# Side-chain swaps in a minibinder against Listeria PTS subunit IIA

The target was the PTS sugar transporter subunit IIA from Listeria.

Target sequence: MRDLLIVTHGKFGEELIKSAAMIIGENESIHAISLMPEEGPTDLQQKIEQLIDQKPTLKDAIVMADLLGGTPCNVLLRMMDDHPNWAVYSGVNLPMILSFVNQQFLESEEDRIMADGKEGIVDIRVLKTSLLMDEDE

Starting minibinder: MSKELKKIVFNKIEEILKRVAAKSKKPYGKHVRVVVEFHDKEIIVHAISLSPLLSKKLREEFKREVRELFKKYNINKELEVHFVQ

This is the structural model for those sequences.
Amino acid sequence: MRDLLIVTHGKFGEELIKSAAMIIGENESIHAISLMPEEGPTDLQQKIEQLIDQKPTLKDAIVMADLLGGTPCNVLLRMMDDHPNWAVYSGVNLPMILSFVNQQFLESEEDRIMADGKEGIVDIRVLKTSLLMDEDE
Amino acid sequence: MSKELKKIVFNKIEEILKRVAAKSKKPYGKHVRVVVEFHDKEIIVHAISLSPLLSKKLREEFKREVRELFKKYNINKELEVHFVQ
Repeated sequence: MRDLLIVTHGKFGEELIKSAAMIIGENESIHAISLMPEEGPTDLQQKIEQLIDQKPTLKDAIVMADLLGGTPCNVLLRMMDDHPNWAVYSGVNLPMILSFVNQQFLESEEDRIMADGKEGIVDIRVLKTSLLMDEDE
Repeated sequence: MSKELKKIVFNKIEEILKRVAAKSKKPYGKHVRVVVEFHDKEIIVHAISLSPLLSKKLREEFKREVRELFKKYNINKELEVHFVQ
């Protein structure tokens, strides 16, 4: 069973975890590492390595970065050579975190994280238009 | 519970929520999500839908159908359901 590691510019990942906790409660298997404004790729990699030393379960983690092509994602891409069992995604959102919690309890090799993240993005204007048409009937 | 049974139960709970939410007079009830926690003595279900569309009657129907599912698969665990707002 794998833990979740979220790696982001600033404290975005920490705040995502707090937001998820408002929905489903605290989860000890979800961790965050922040790239702070004064830090570079080497600083971030060291912080990730230090966390893995403290929590060896992260050697086989599910990993989520905020922005494809950003420093968090690029550092993770480089580190994948030493972590072949990592599953790494970009574009982290709350639906992806909730999907992780389901996978954690299902103990499933099937991974719905990307699909659940995409399905959680909906143009609400389209949804609202559909509601107005139903009310006219 | 085996991995196979957990997957079956998860899929059926999701199906139940979709069907119950579809009984709402508002069409966006099809946008549902469940988070299911399988613990030793209980199963916790977080039902995520547009909360105003799930009347008290529909929420009780969901709980009843999940309990019937537990009975069908001989699941001897407590059920806790949270309707997320």

All structures and binding effects here are model predictions, and experiments might show something different.

## Val35Ile + Phe38Tyr + Ile48Phe

In the starting binder, the first template, Val35 sat against the target's Ile24, Leu98, Val101 and Asn102. Phe38 met target Phe105 and Leu106, while Ile48 grazed target Ile23 and Leu98. Carrying these swaps, the predicted complex appeared far less stable than the template's. The model could not place the binder reliably, leaving no contacts to interpret. All three side chains grew, so crowding was one possibility.

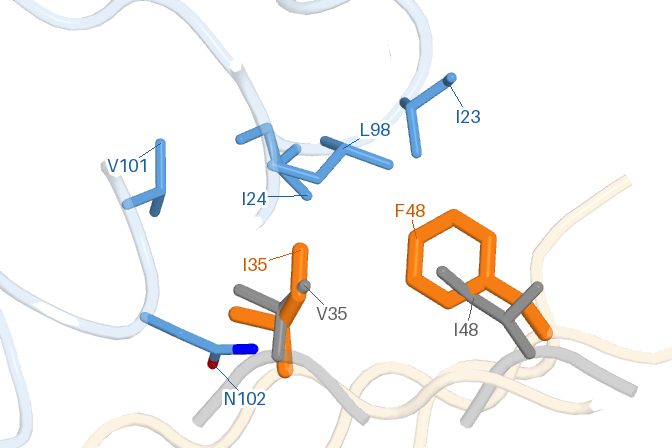
Val35Ile and Ile48Phe (old side chains gray, new orange) with target Ile23, Ile24, Leu98, Val101 and Asn102 (blue). Only one of the repeated predictions is pictured each time, with dashes for its possible hydrogen bonds; a bond that most other predictions lack is treated as absent in the text.

## Glu37Gln

Glu37, on the binder's first strand, lay against target Phe105. The computed call for Glu37Gln was that binding went up, and this became the template. Gln37 kept that contact and added a hydrogen bond to the backbone of target Ile24. An amide can donate a hydrogen bond where a carboxylate cannot, and removing a charge beside a greasy surface probably helped too.

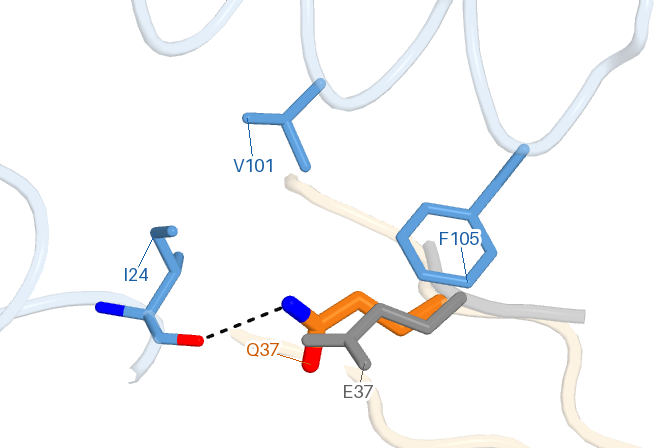
Glu37Gln with target Ile24, Val101 and Phe105.

## Arg33Tyr + Glu42Lys

Binder Arg33 hydrogen-bonded to the backbone of target Asp116, and Glu42 had no lasting partner on the target. In terms of predicted binding, the pair was a step backward from the template. Tyr33 reached target Leu98 and hydrogen-bonded to Asn102 and Asp116. However, binder Val35 lost target Leu98 and Asn102, and binder Lys6 lost its salt bridge to target Glu107. The ring may have disturbed the fit nearby, though Lys42 could also have mattered.

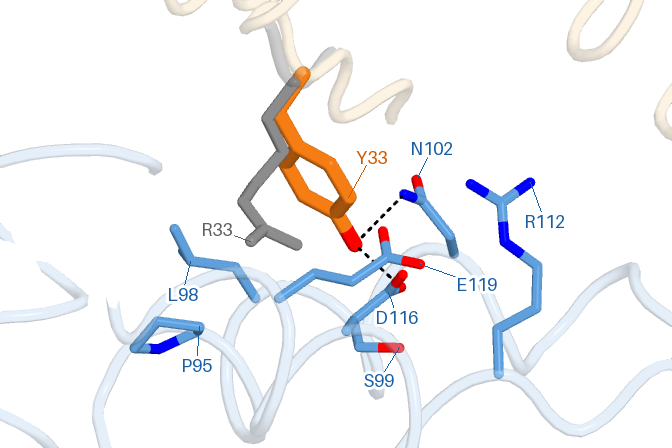
Arg33Tyr with target residues including Leu98, Asn102 and Asp116.

## Val34Asp + Gln37Leu

Binder Val34 made a backbone hydrogen bond to target Asn102, while Gln37 held target Ile24 and Phe105. This variant's modelled engagement with the target faded sharply. Asp34 kept its backbone bond, and Leu37 kept Phe105 but lost the bond to Ile24. Aspartate is a poor strand former, so a weakened binder strand may have added to that loss.

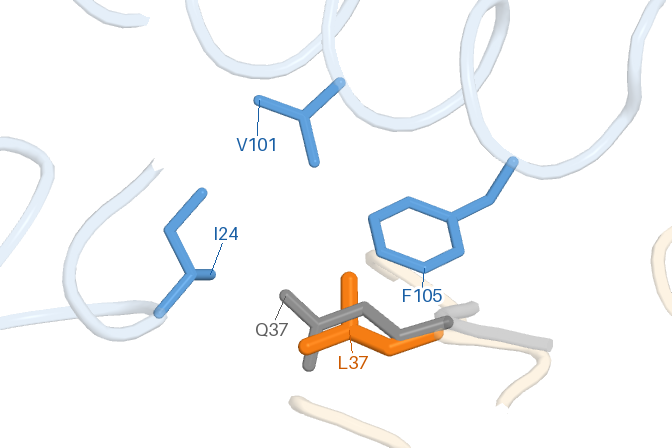
Gln37Leu with target Ile24, Val101 and Phe105.

## Lys12Glu

Lys12, in the binder's first helix, made no persistent contact with the target. Following Lys12Glu, the target was expected to be bound about as well as by the template, which stayed in place. Glu12 found no partner either, which probably explained why reversing the charge mattered so little.

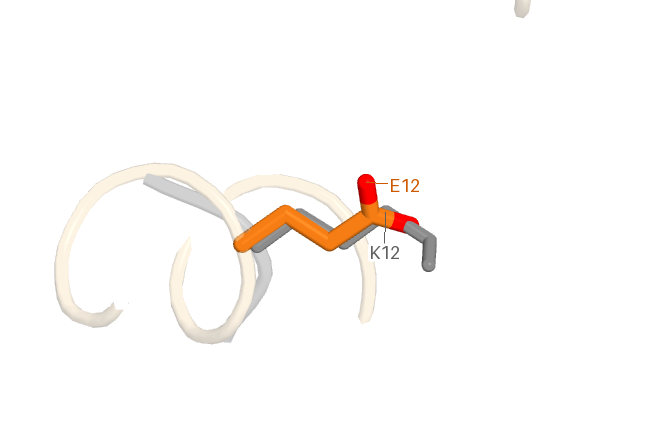
Lys12Glu, with no target residue near enough to draw.

## Lys26Leu + Val34Leu + Gln37Ile

Binder Lys26 brushed target Leu131, while Val34 and Gln37 hydrogen-bonded to target Asn102 and Ile24, respectively. With these swaps, the computed complex looked much less stable than the template's. Leu26 made no lasting contact, Leu34 kept the backbone bond, and Ile37 touched only Phe105. Binder Val35 also slipped off target Val101. Positions 34 and 37 had again changed together, so their effects could not be separated.

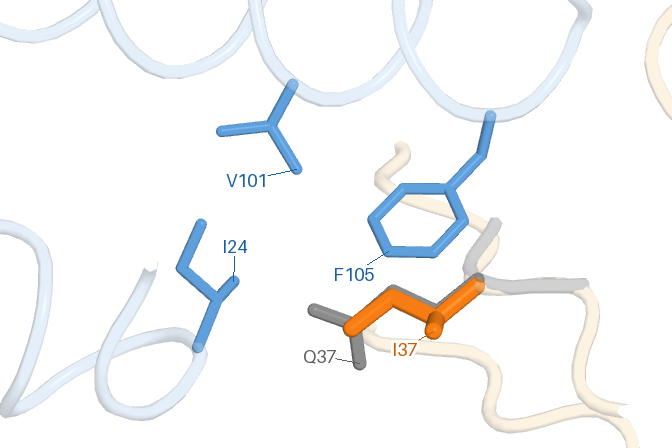
Gln37Ile with target Ile24, Val101 and Phe105.

## Lys25Gly + Gln37Met + His39Lys

Binder Lys25 skimmed target Glu137, His39 rested on target Phe105, and Gln37 spanned target Ile24 and Phe105. The predicted call was flat binding, so the template stayed. Gly25 lost the light contact and Lys39 kept Phe105. Met37 gave up the hydrogen bond but lay against both Ile24 and Phe105. Its flexible, unbranched chain may have compensated by reaching Ile24, which neither leucine nor isoleucine had done.

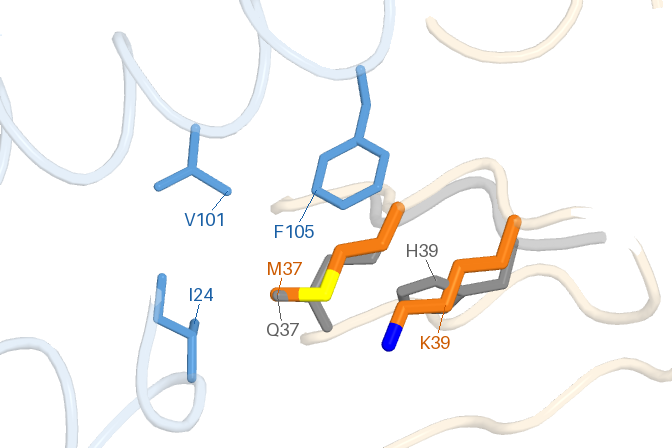
Gln37Met and His39Lys with target Ile24, Val101 and Phe105.

## Phe10Asp + Gln37Met

Phe10, on the binder's first helix, covered target Asn102 and Leu106, and Gln37 still bonded to target Ile24. For predicted binding, this was a large step back from the template. Asp10 hydrogen-bonded to Asn102, but binder Val34 and Val36 lost their backbone bonds to that residue, and Arg33 lost its bond to target Asp116. Met37 had been tolerated in the previous variant, making Asp10 the likelier cause. It plausibly competed with the strand for Asn102 while putting a charge beside Leu106.

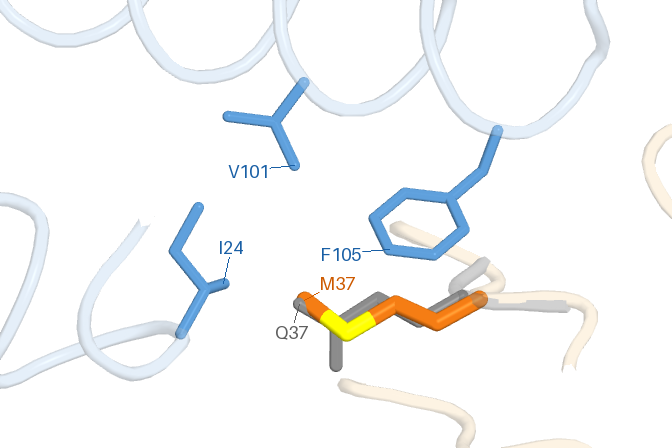
Gln37Met with target Ile24, Val101 and Phe105.

## Lys6His + Lys7His + Lys26Met

Binder Lys6 and Lys7 formed salt bridges with target Glu107 and Glu110, respectively, and Lys26 lightly touched target Leu131. The variant's predicted hold on the target weakened. His6 kept a hydrogen bond to the backbone of target Phe105, His7 gained one to that of Leu106, and Met26 had no stable contact. Both salt bridges disappeared, although binder Lys3 picked up Glu107. Mostly neutral histidines probably suited this acidic patch less well than lysines.

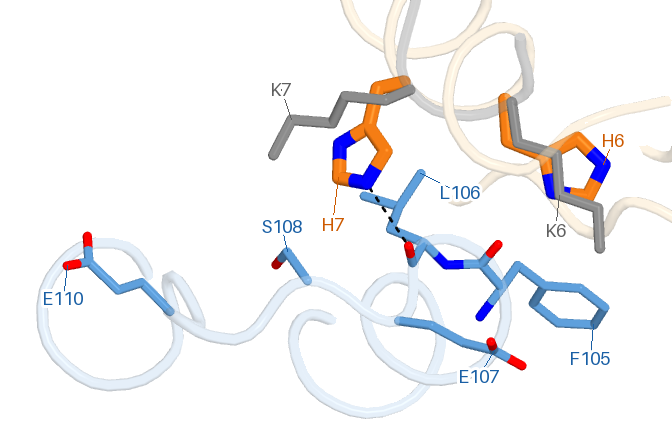
Lys6His and Lys7His with target Phe105, Leu106, Glu107, Ser108 and Glu110.

## Pro27Glu + Phe38Glu + Leu53Tyr

Pro27, in the binder's second helix, only grazed target Leu131. Phe38 lay against target Phe105 and Leu106, and Leu53 had no regular target contact. After these swaps, the target was predicted to be bound better, and the variant became the template.

Glu27 settled against target Leu127, Ser130 and Leu131, and the backbones of binder residues 26 and 27 hydrogen-bonded to target Asp134. Glu38 retained only Phe105, and Tyr53 stayed clear of the target. Unlike proline, glutamate has a backbone NH to donate, which may have helped this helix dock, but no swap was tested alone.

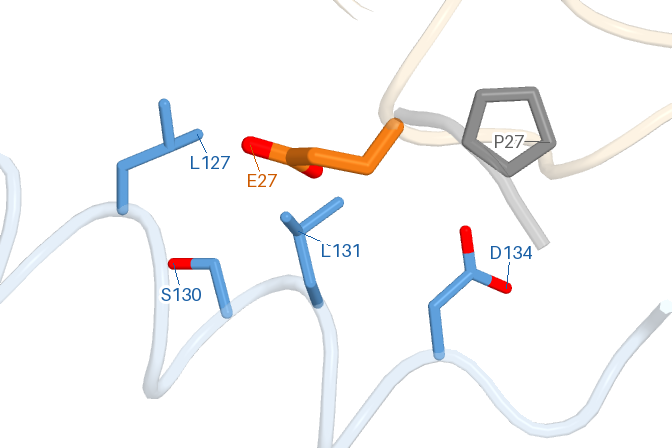
Pro27Glu with target Leu127, Ser130, Leu131 and Asp134, the old binder overlaid on the new pose.

## Glu14Leu + Val34Thr

Binder Glu14 was only just in touch with target Arg112, and Val34 made its backbone bond to target Asn102. Carrying both swaps, the modelled complex appeared about as stable as the template's, and neither was kept. Leu14 lost Arg112, while Thr34 preserved the bond. Threonine is beta-branched like valine and may have supported the strand better than aspartate or leucine, though those had come with swaps at position 37.

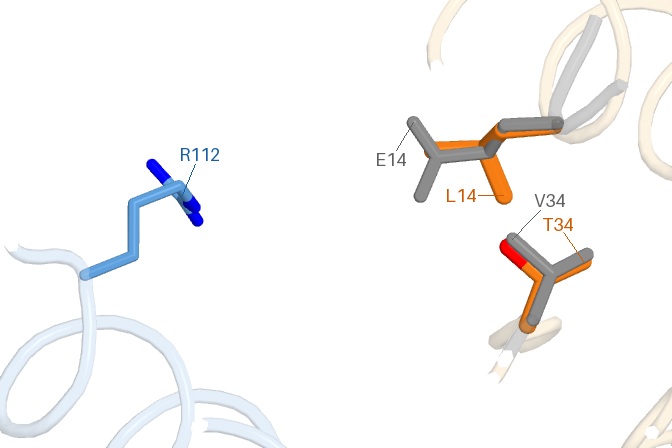
Val34Thr and Glu14Leu with target Arg112.

## Phe10Leu + Val84Pro

Binder Phe10 now touched target Asn102, Phe105 and Leu106, while Val84 met target Ile23. The computed call was that binding went down. Pro84 kept its contact, but Leu10 no longer reached Phe105. The smaller side chain probably covered this patch less fully, although a cost from the proline could not be excluded.

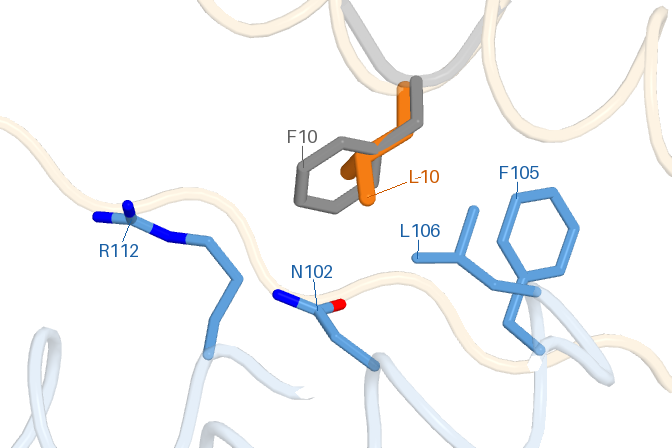
Phe10Leu with target Asn102, Phe105, Leu106 and Arg112.

## Ser24Ala + Lys25Gly + Ile48Leu

All three binder residues made marginal contacts: Ser24 with target Glu137, Lys25 with target Leu131, Asp134 and Glu137, and Ile48 with target Leu98. In predicted binding, the variant was neither a gain nor a loss, and the template stood. Ala24 lost its contact, Gly25 skimmed Asp134, and Leu48 still brushed Leu98. Such light contacts likely contributed little. Binder Val35 also lost target Ile24, with no evident net cost.

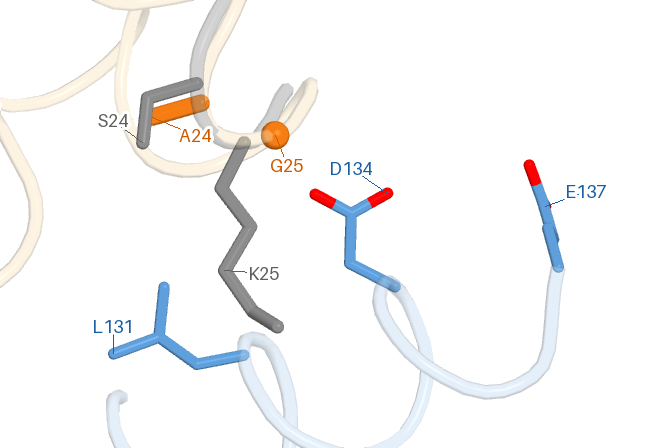
Lys25Gly and Ser24Ala with target Leu131, Asp134 and Glu137.

## Lys6Leu + Leu50Ala

Binder Lys6 lay against target Phe105 and paired with Glu107, while Leu50 rested on target Leu127. The variant's engagement with the target was predicted to fade. Leu6 touched Phe105, Leu106 and Glu107 but could form no salt bridge, and binder Glu38 ended up close to the like-charged Glu107. Ala50 fell short of Leu127. Either the poorer charge balance or the lost hydrophobic contact could have been responsible.

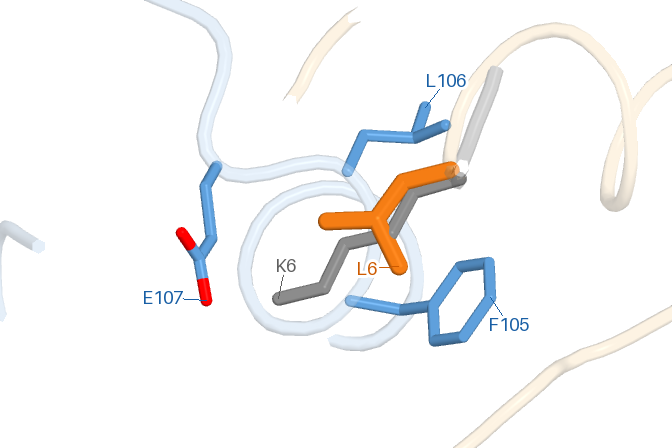
Lys6Leu with target Phe105, Leu106 and Glu107.

## Asn11Asp + Lys25Gly

Binder Asn11 had no consistent target partner, and Lys25 brushed target Leu131, Asp134 and Glu137. Following these swaps, the target was expected to be bound better, and this became the template. Neither new residue made a lasting contact, so the interface did not explain the gain. Lys25Gly had appeared in two neutral variants, hinting at Asp11 or the combination.

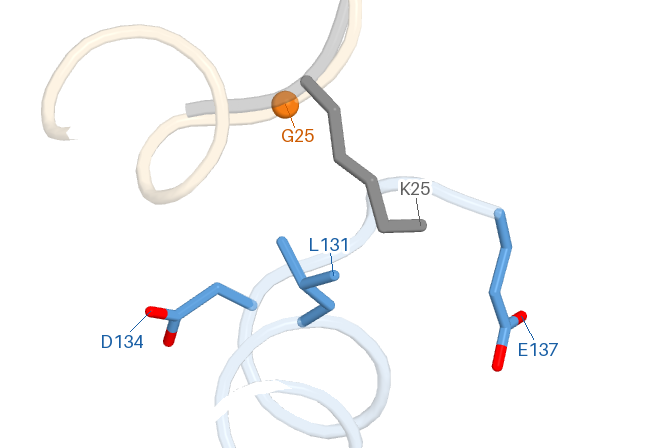
Lys25Gly with target Leu131, Asp134 and Glu137.

## Lys7Glu + Phe10Met + Leu50Arg

Binder Lys7 grazed target Leu106, Phe10 covered target Asn102, Phe105 and Leu106, and Leu50 met target Leu127 and Leu131. With these swaps, the predicted complex appeared far less stable than the template's. Glu7 and Met10 kept the same partners, but Arg50 only skimmed Leu127. Binder Glu27 also lost Leu127, and Glu14 lost a salt bridge to target Arg112. Arginine probably fitted poorly against the two leucines, though losing the aromatic ring or adding an acid near the target's acidic patch could have contributed.

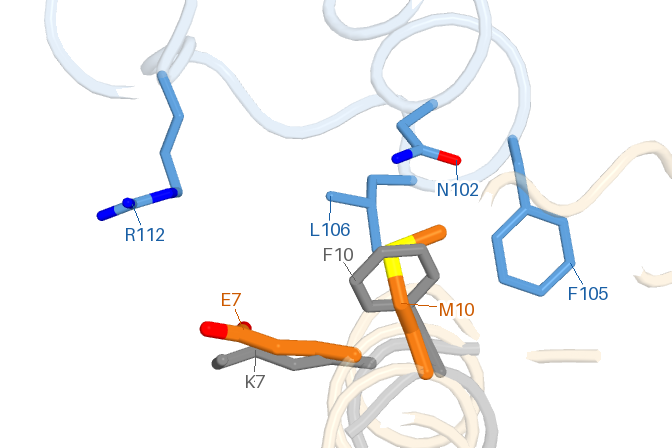
Phe10Met and Lys7Glu with target Asn102, Phe105, Leu106 and Arg112.

## What this target wants from a binder

The best design carried Asn11Asp + Lys25Gly + Pro27Glu + Glu37Gln + Phe38Glu + Leu53Tyr. It had a confidently modelled interface and was predicted to bind far better than the starting binder.

Final minibinder: MSKELKKIVFDKIEEILKRVAAKSGKEYGKHVRVVVQEHDKEIIVHAISLSPYLSKKLREEFKREVRELFKKYNINKELEVHFVQ

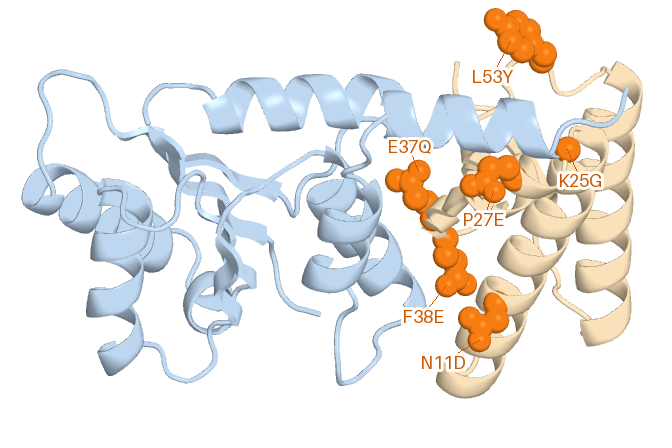
The final complex, with the target pale blue, the binder pale orange and changed side chains as orange spheres.

The predictions favored a binder strand whose backbone bonded to target Asn102 at positions 34 and 36, with valine or threonine at 34. Val35 filled the hydrophobic patch of target Ile24, Leu98 and Val101, and Arg33 reached target Asp116. Position 37 preferred glutamine to glutamate, the only gain traced to a single swap, and methionine appeared acceptable.

On the binder's first helix, the models favored aromatic Phe10 against target Phe105 and Leu106, and positive Lys6 beside target Glu107. Target Leu127 and Leu131 were best served by hydrophobic Leu50 and a second helix carrying Glu27, even though that acid ended up near target Asp134.

The predictions argued against replacing Phe10, especially with an acid, removing the charge at position 6, shrinking or charging Leu50, and adding bulk around Val35. Those warnings all came from combined swaps, so they applied less firmly to any one residue.